# Shaping a minibinder against the exonuclease domain of exosome component 10

A tyrosine on a surface loop is the landmark of this site, with a largely nonpolar patch to one side and a cluster of charged residues to the other. The target is the 3'-5' exonuclease domain of the Drosophila melanogaster exosome complex component 10 homolog. All structures and binding outcomes here are computed, and none comes from an experiment.

Target sequence: VVDTVEKLKQALEELRQAPQIAIDVEHHSYRTFMGITCLVQMSTRSKDYIFDTLILRDDMHILNLVLTDPKKLKILHGADLDIEWLQRDLSLYIVNMFDTHRAAKALNMARLSLAYLLKHYLDLDVDKSLQLADWRMRPLPQQLVDYARQDTHFLIYVYGRMTNDL

Starting minibinder, 74 residues: SREEIRRLARRFFEDVFGPHPELMDEFEEQYRRGAIVNPEMRLLGPDGRILELDAAERREFFRLVVERIERARQ

Predicted structure:
Amino acid sequence: VVDTVEKLKQALEELRQAPQIAIDVEHHSYRTFMGITCLVQMSTRSKDYIFDTLILRDDMHILNLVLTDPKKLKILHGADLDIEWLQRDLSLYIVNMFDTHRAAKALNMARLSLAYLLKHYLDLDVDKSLQLADWRMRPLPQQLVDYARQDTHFLIYVYGRMTNDL
Amino acid sequence: SREEIRRLARRFFEDVFGPHPELMDEFEEQYRRGAIVNPEMRLLGPDGRILELDAAERREFFRLVVERIERARQ
Repeated sequence: VVDTVEKLKQALEELRQAPQIAIDVEHHSYRTFMGITCLVQMSTRSKDYIFDTLILRDDMHILNLVLTDPKKLKILHGADLDIEWLQRDLSLYIVNMFDTHRAAKALNMARLSLAYLLKHYLDLDVDKSLQLADWRMRPLPQQLVDYARQDTHFLIYVYGRMTNDL
Repeated sequence: SREEIRRLARRFFEDVFGPHPELMDEFEEQYRRGAIVNPEMRLLGPDGRILELDAAERREFFRLVVERIERARQ
């Protein structure tokens, strides 16, 4: 878990080497005005990152060095809420994106959910039971860490398979 | 609208290049070389809606961002 500025800077240097970055956001809106962004997850083909945005809120903007780079593809699934939260809460912008939900729709697939795509392309059965967990919890339980990592970890591979079908 | 695109470009410039002026040269170079070829992007508009810019709007958005980079160098 990336929860210090030093770890954030190290992650940035590693992300600068990657041509593709998968991104997801965990958000909490219960009893808050506008809600809050609790985690940002990023994965390259070689590594998974979980950024603690409750701690790093004011520092996350350094990731614009990779997120606005048009030579790097950012892969998301159902990106609109992620974009809202990244921009509103963290001042992060995404230039050059691929939304696997949009691509699934263009391919006329039977279902558009990430869980369906993971099963369809990778034969993975995923547990959605933690989707509504309290993402504000600190220290973050390992169970939630593993759950949050999973979605971005495999999303790059879903992207690769979908581009073969397009 | 044109005014909306101008506001989005200003906010993008301030949020991205304000803290990171070292990105200006490469971003402008990529634009001038045509390497920023119509990348998909979505932006949070001033009314809280997610705006998906069409190709013409993206071209204008990036033109305005580069224009601000040029002014910042002078």

The binder's first helix lies over that tyrosine, Tyr93, while the following loop and second helix run along target residues His61 to Pro70. A later loop and two strands reach the charged area around target Asp80 and Arg102. Each step makes one substitution in the current lead, the best design so far, and only an improvement is carried forward.

## The Tyr93 patch and its flanks

Phe12Arg, in the first helix, is predicted to diminish binding severely. The phenylalanine rests against target Thr68, Tyr93 and Val95, whereas the arginine variant cannot be placed reliably on the target. Burying a charge in this mostly nonpolar patch is the likely problem.

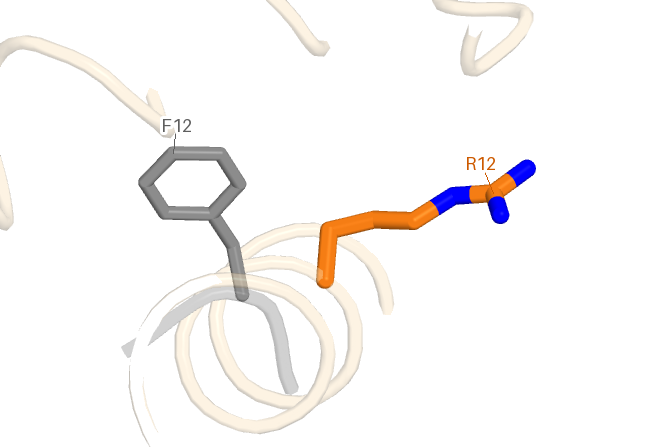
Phe12Arg, with the old binder overlaid on the new pose, the old side chain gray and the new one orange; target residues, blue in other close-ups, are too distant to appear. In every panel, a dashed line is a polar contact in that particular model; the discussion ignores those that don't recur across predictions.

Next door, Arg11Phe lowers predicted affinity. Either side chain only grazes target Tyr93, so local contacts do not explain the result. Elsewhere, binder Arg42 shifts its packing from target Met97 and Asp99 to Asp80, which may reflect an indirect effect.

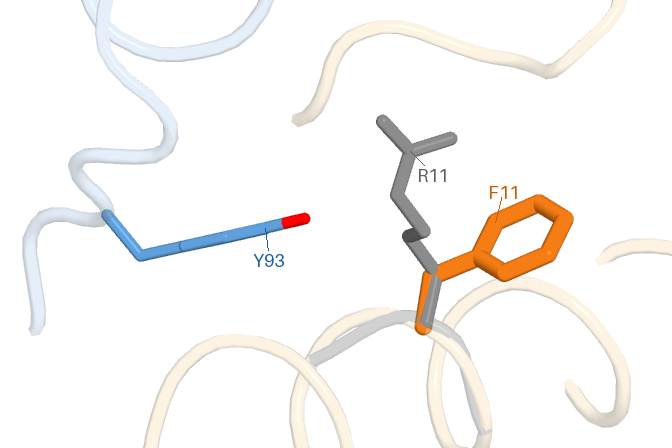
Arg11Phe beside target Tyr93.

Glu22Leu, in the second helix, leaves predicted binding about the same. Neither residue keeps a steady hold on the target, so the added hydrophobic surface apparently has nothing to cover.

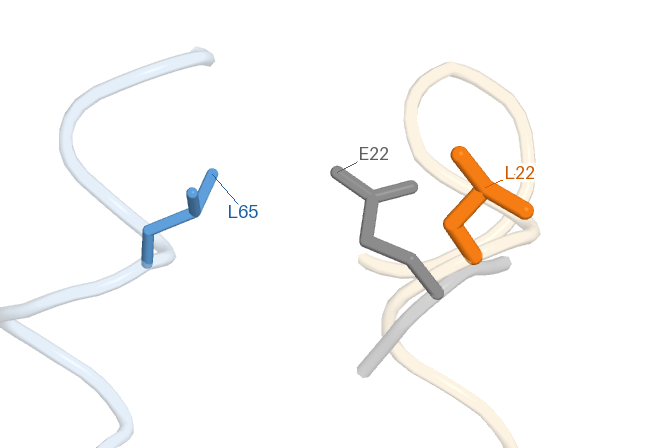
Glu22Leu with target Leu65.

With Leu44Thr, in the first strand, the design is predicted to bind more weakly. Leucine lies against target Glu84, Gln87 and Arg88. Threonine keeps the backbone hydrogen bond to Gln87 and adds one from its side chain, but gives up the packing. Long polar residues have carbon-rich stems, and covering these seems worth more than the new bond.

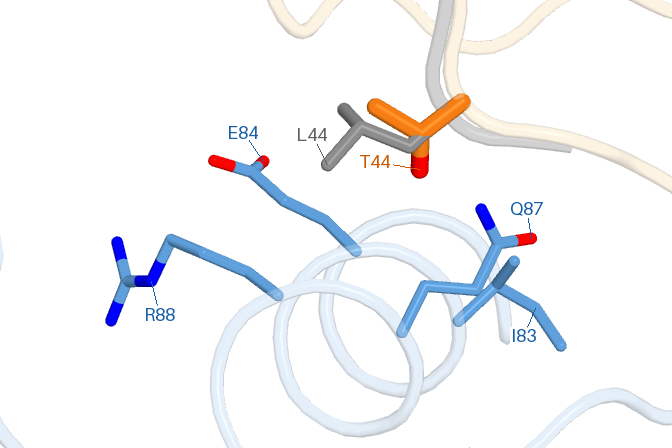
Leu44Thr among target Ile83, Glu84, Gln87 and Arg88.

Back on the first helix, Asp15Tyr makes a far poorer predicted binder. Aspartate touches target Ser91 and Tyr93 and hydrogen-bonds to the latter. With tyrosine, no dependable binding arrangement emerges, perhaps because the ring is too large for this spot.

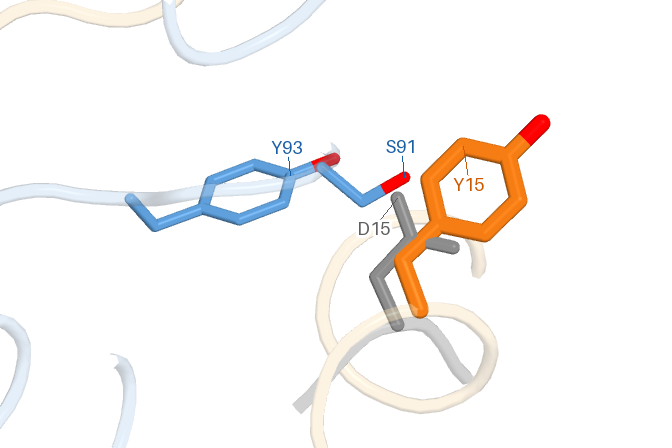
Asp15Tyr with target Ser91 and Tyr93.

Glu26Trp, in the second helix, is expected neither to help nor to hurt. Glutamate only brushes target Lys71, while tryptophan settles against Leu65 and Asp69. Losses elsewhere may cancel that gain: binder Val16 leaves target Thr68, and binder His20 loses its hydrogen bond to the target's His61 backbone.

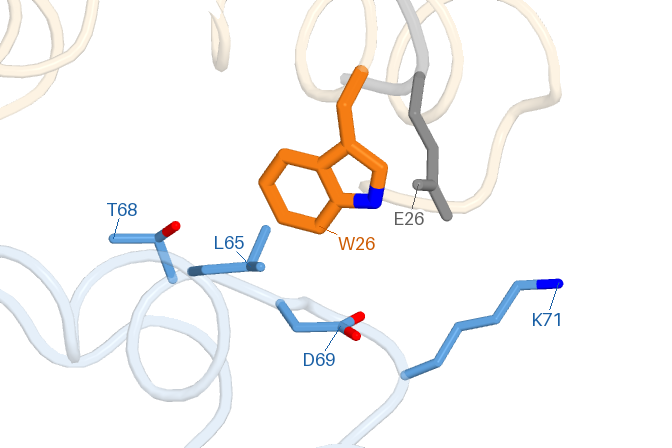
Glu26Trp near target Leu65, Thr68, Asp69 and Lys71.

## The loops facing His61 and Met97

Pro19Ser, in the loop after the first helix, is predicted to diminish binding. Serine makes fuller contact with target His61 than proline does, but binder Phe12 and Val16 lose touch with target Val95 and Thr68, respectively. Proline's rigid backbone may help hold the neighbouring helix in place.

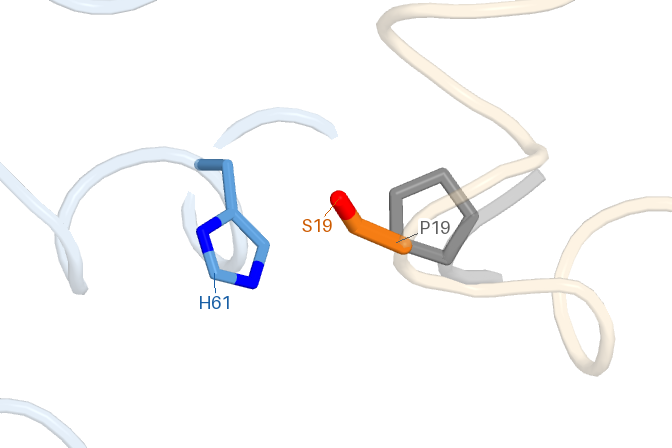
Pro19Ser beside target His61.

Predicted affinity holds roughly steady with Glu40Ile, in the loop before the first strand. The salt bridge to target Arg102 goes, while the backbone hydrogen bonds to Asn96 and Met97 and the packing against Met97 remain. This position appears to work mainly through its main chain.

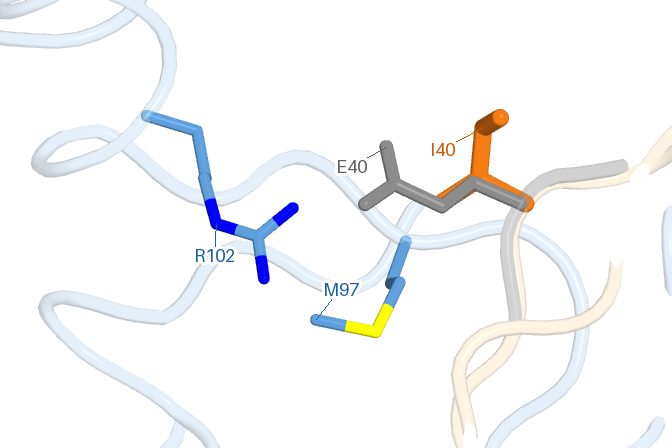
Glu40Ile with target Met97 and Arg102.

His20Leu, in the loop after the first helix, is predicted to boost binding and gives a new current lead. Histidine hydrogen-bonds to the side chain and backbone of target His61 and touches Ile62 and Leu65. Leucine instead nestles against His61 and Ile62, and binder Pro19 also closes onto His61. Exposed hydrogen bonds compete with water, so a nonpolar cover may be the better trade here.

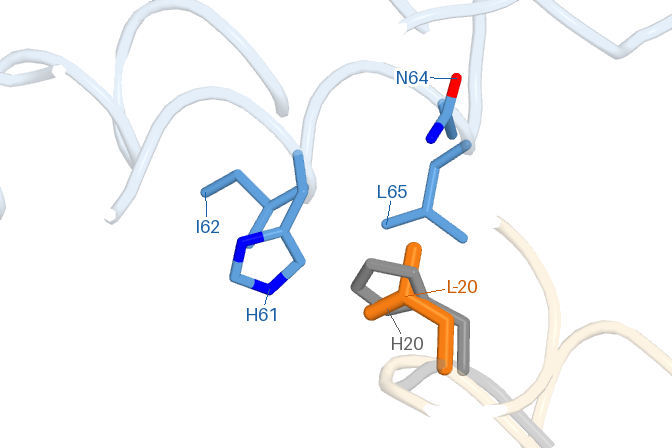
His20Leu among target His61, Ile62, Asn64 and Leu65.

## Around Ser91 and Asp80

On the lead that now carries Leu20, Asp15Leu is expected to hurt. Leucine still touches target Tyr93, but loses both the hydrogen bond to it and the contact with Ser91. This step alone cannot tell which loss matters.

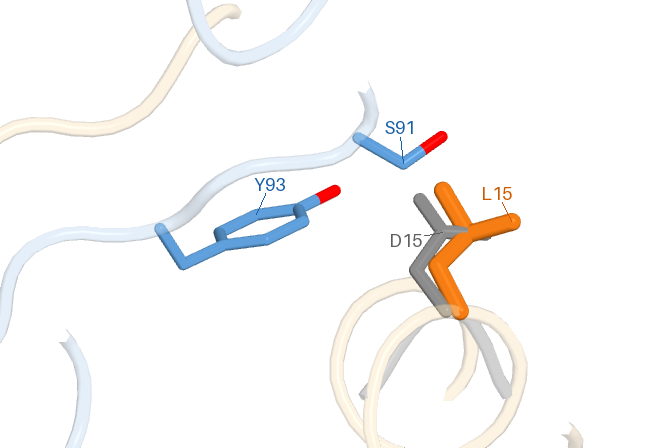
Asp15Leu with target Ser91 and Tyr93.

Ile50Tyr, in the second strand, sends predicted affinity much lower. Isoleucine fits against target Asp80, Ile83 and Glu84. Tyrosine keeps only Asp80 of these and hydrogen-bonds to Arg102. As at binder position 44, a new polar bond seems a poor replacement for close packing on this target helix.

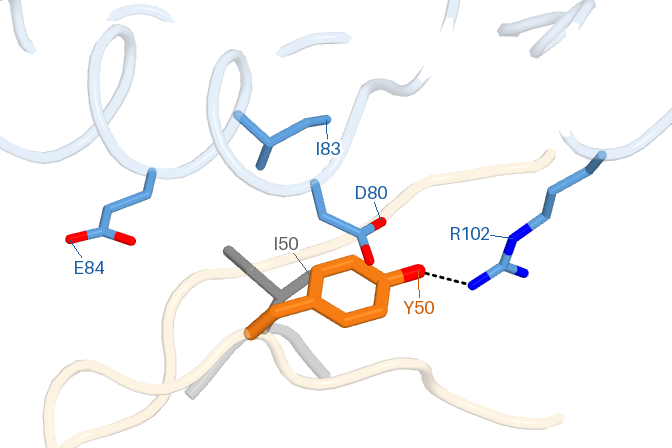
Ile50Tyr among target Asp80, Ile83, Glu84 and Arg102.

## The rim from Thr68 to Lys71

Gln30Arg, in the second helix, yields a poorer predicted binder. Glutamine lies against target Pro70 and Lys71, whereas arginine forms a salt bridge with Asp69 and a hydrogen bond to the Leu65 backbone. Binder Phe12, Val16 and Arg42 all lose some packing, suggesting that the new bonds come at the expense of the wider fit.

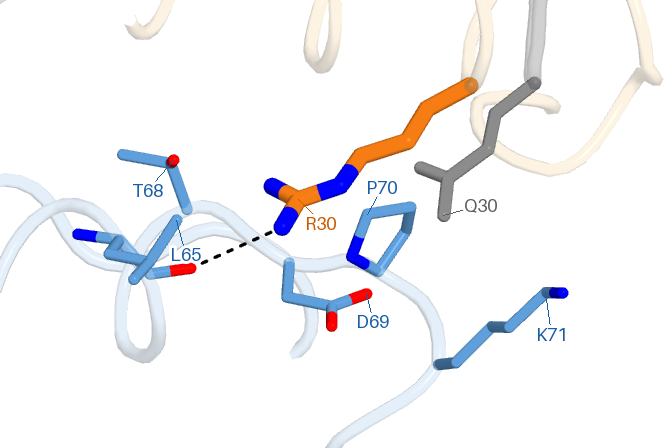
Gln30Arg near target Leu65, Asp69, Pro70 and Lys71.

With Ala35Glu, in the loop after the second helix, the design is predicted to bind more tightly, and Glu35 joins Leu20 in the current lead. Alanine has no lasting target contact and glutamate only skims target Pro70, so direct contacts do not explain the gain. Attraction to nearby target Lys71 is one possibility.

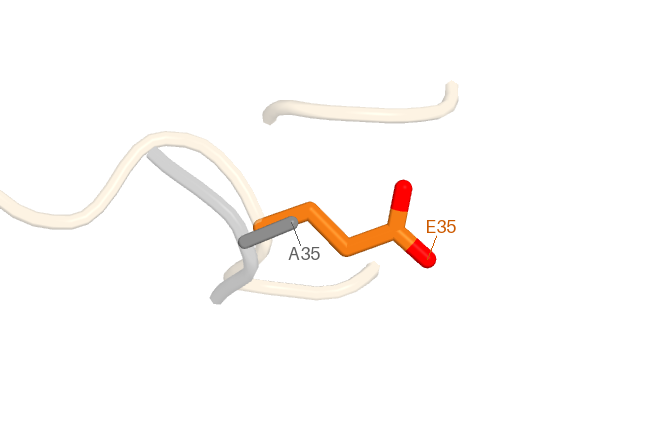
Ala35Glu, with no target residue close enough to be drawn.

Predicted affinity is lower with Phe27His, in the second helix. Phenylalanine hardly reaches target Thr68, while histidine hydrogen-bonds to Thr68 and the Leu65 backbone and presses against Thr68 and Asp69. However, binder Pro39 comes off target Val95 and Asn96, and binder Glu40 loses its backbone bond to Asn96. Loosening that loop probably outweighs the local gains.

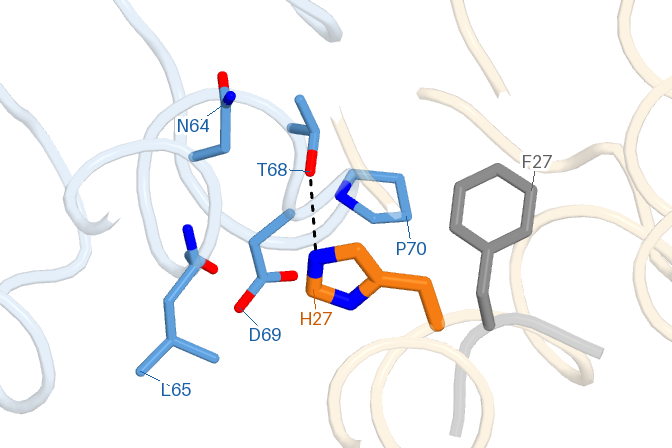
Phe27His near target Leu65, Thr68 and Asp69.

## From Arg102 back to Tyr93

Glu52Asp, in the loop after the second strand, makes little difference to predicted binding. Both acids form the salt bridge with target Arg102, whose flexible side chain can presumably accommodate the shorter partner.

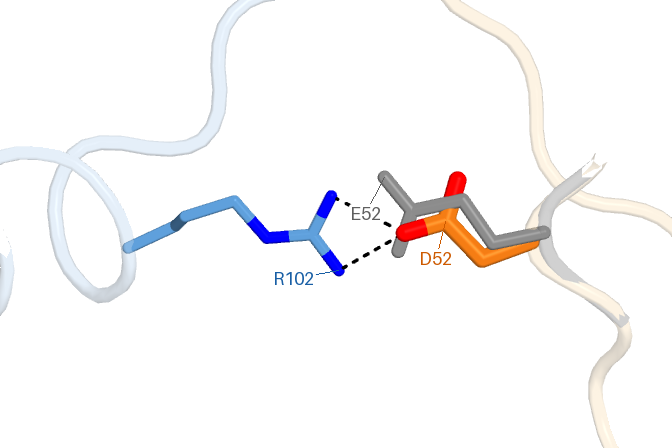
Glu52Asp opposite target Arg102.

Met41Asp, in the loop before the first strand, is expected to hurt badly. Methionine lightly touches target Ile94, Val95 and Met97, and aspartate retains only a glancing contact with Ile94. Binder Pro39 again lifts off target Val95 and Asn96. A short, charged side chain beside this nonpolar stretch may unsettle the loop, so sparse contacts do not make a position free to change.

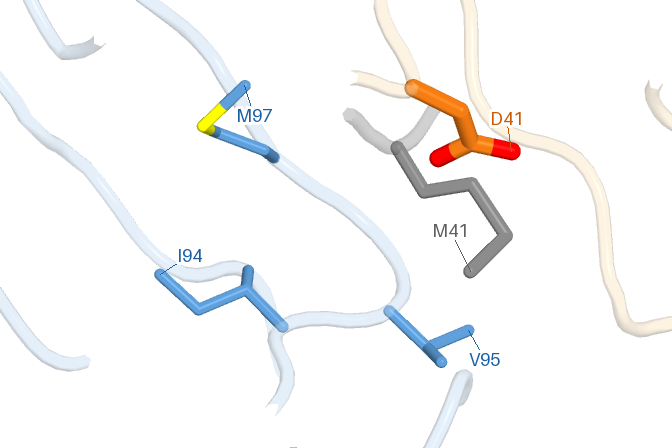
Met41Asp with target Ile94, Val95 and Met97.

Asp15Val leaves predicted affinity essentially unchanged, so the aspartate stays. Valine cannot hydrogen-bond to target Tyr93 through its side chain, yet it keeps contact with both Ser91 and Tyr93. Alongside the leucine and tyrosine results, this suggests that a compact fit matters more here than the hydrogen bond.

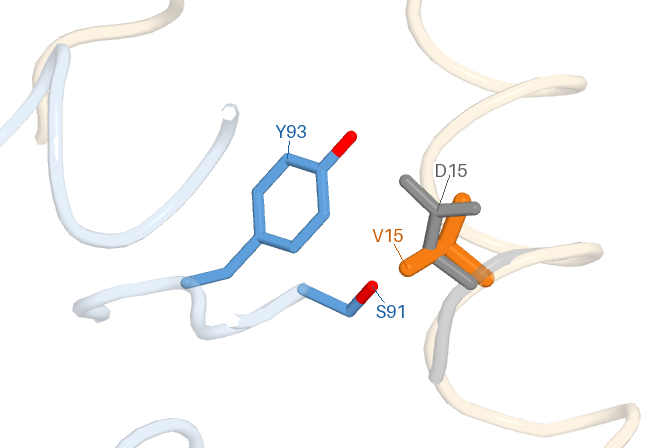
Asp15Val with target Ser91 and Tyr93.

## Along the binder's second helix

Gln30Trp produces a better predicted binder and is added to the current lead. In the preceding lead, glutamine contacts only target Pro70, while tryptophan spreads across Thr68, Asp69 and Pro70. Binder Glu26 also gains a salt bridge with target Arg16. Flat aromatic rings pair well with proline, and unlike arginine at this position, tryptophan seems to add coverage without disturbing the other packing.

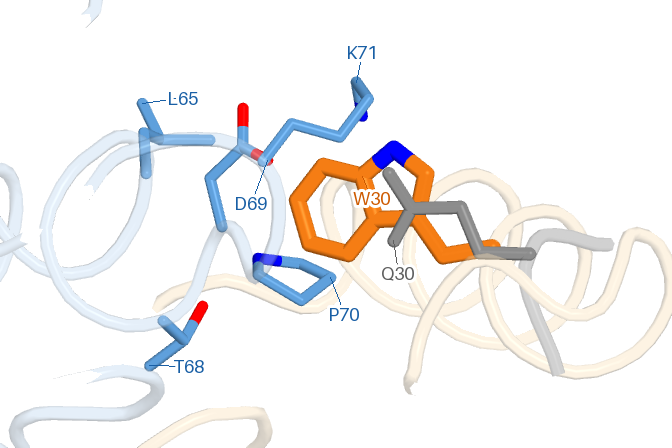
Gln30Trp near target Thr68, Asp69 and Pro70.

Glu28Arg has no appreciable effect on predicted binding and is not kept. Neither residue engages the target steadily, which may be why reversing the charge is tolerated. New packing elsewhere, of binder Leu23 on target Asn64 and binder Glu35 on target Lys71, brings no clear benefit.

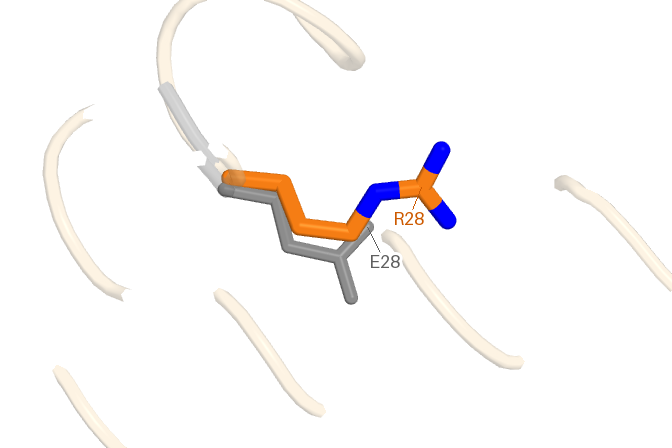
Glu28Arg, with no target residue near enough to be shown.

## The whole interface

The best design combines His20Leu, Ala35Glu and Gln30Trp. It is predicted to bind far more tightly than the starting design, and its interface is modelled with confidence. In this complex, binder Glu35 forms a salt bridge with target Lys71, which supports an electrostatic reading of its benefit.

Final sequence: SREEIRRLARRFFEDVFGPLPELMDEFEEWYRRGEIVNPEMRLLGPDGRILELDAAERREFFRLVVERIERARQ

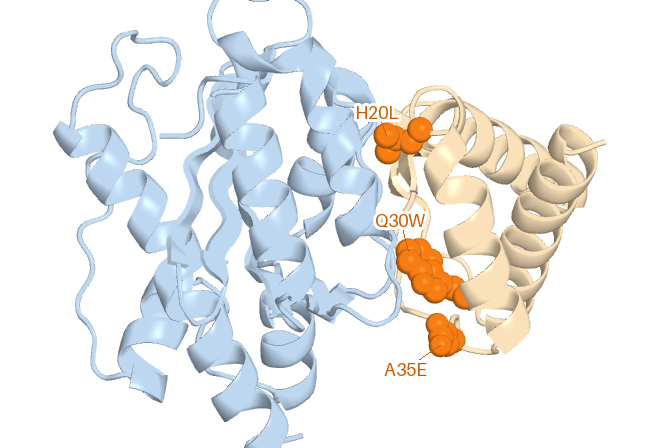
The final complex, with the target pale blue, the binder pale orange and the substituted side chains as orange spheres.

The predictions favor a binder built on well-fitted nonpolar packing. Binder Phe12 covers target Thr68, Tyr93 and Val95, while the aliphatic Leu44 and Ile50 cover the target helix from Asp80 to Arg88. Toward the edges, the favored choices are leucine at binder position 20 against target His61 and Ile62, a broad aromatic at 30 over Pro70, and an acid at 35 near Lys71.

Binder position 15 does best with a compact residue such as aspartate or valine. Position 40 accepts glutamate or isoleucine with its backbone pairing intact, and either acid serves at 52. Binder Arg11, Pro19, Phe27 and Met41 appear worth keeping despite their modest contacts.

The predictions argue against arginine at 12, aspartate at 41, and bulky rings at 15 or 50. They also disfavor new hydrogen bonds or salt bridges that cost existing packing or pull the binder's loop away from target Val95 and Asn96.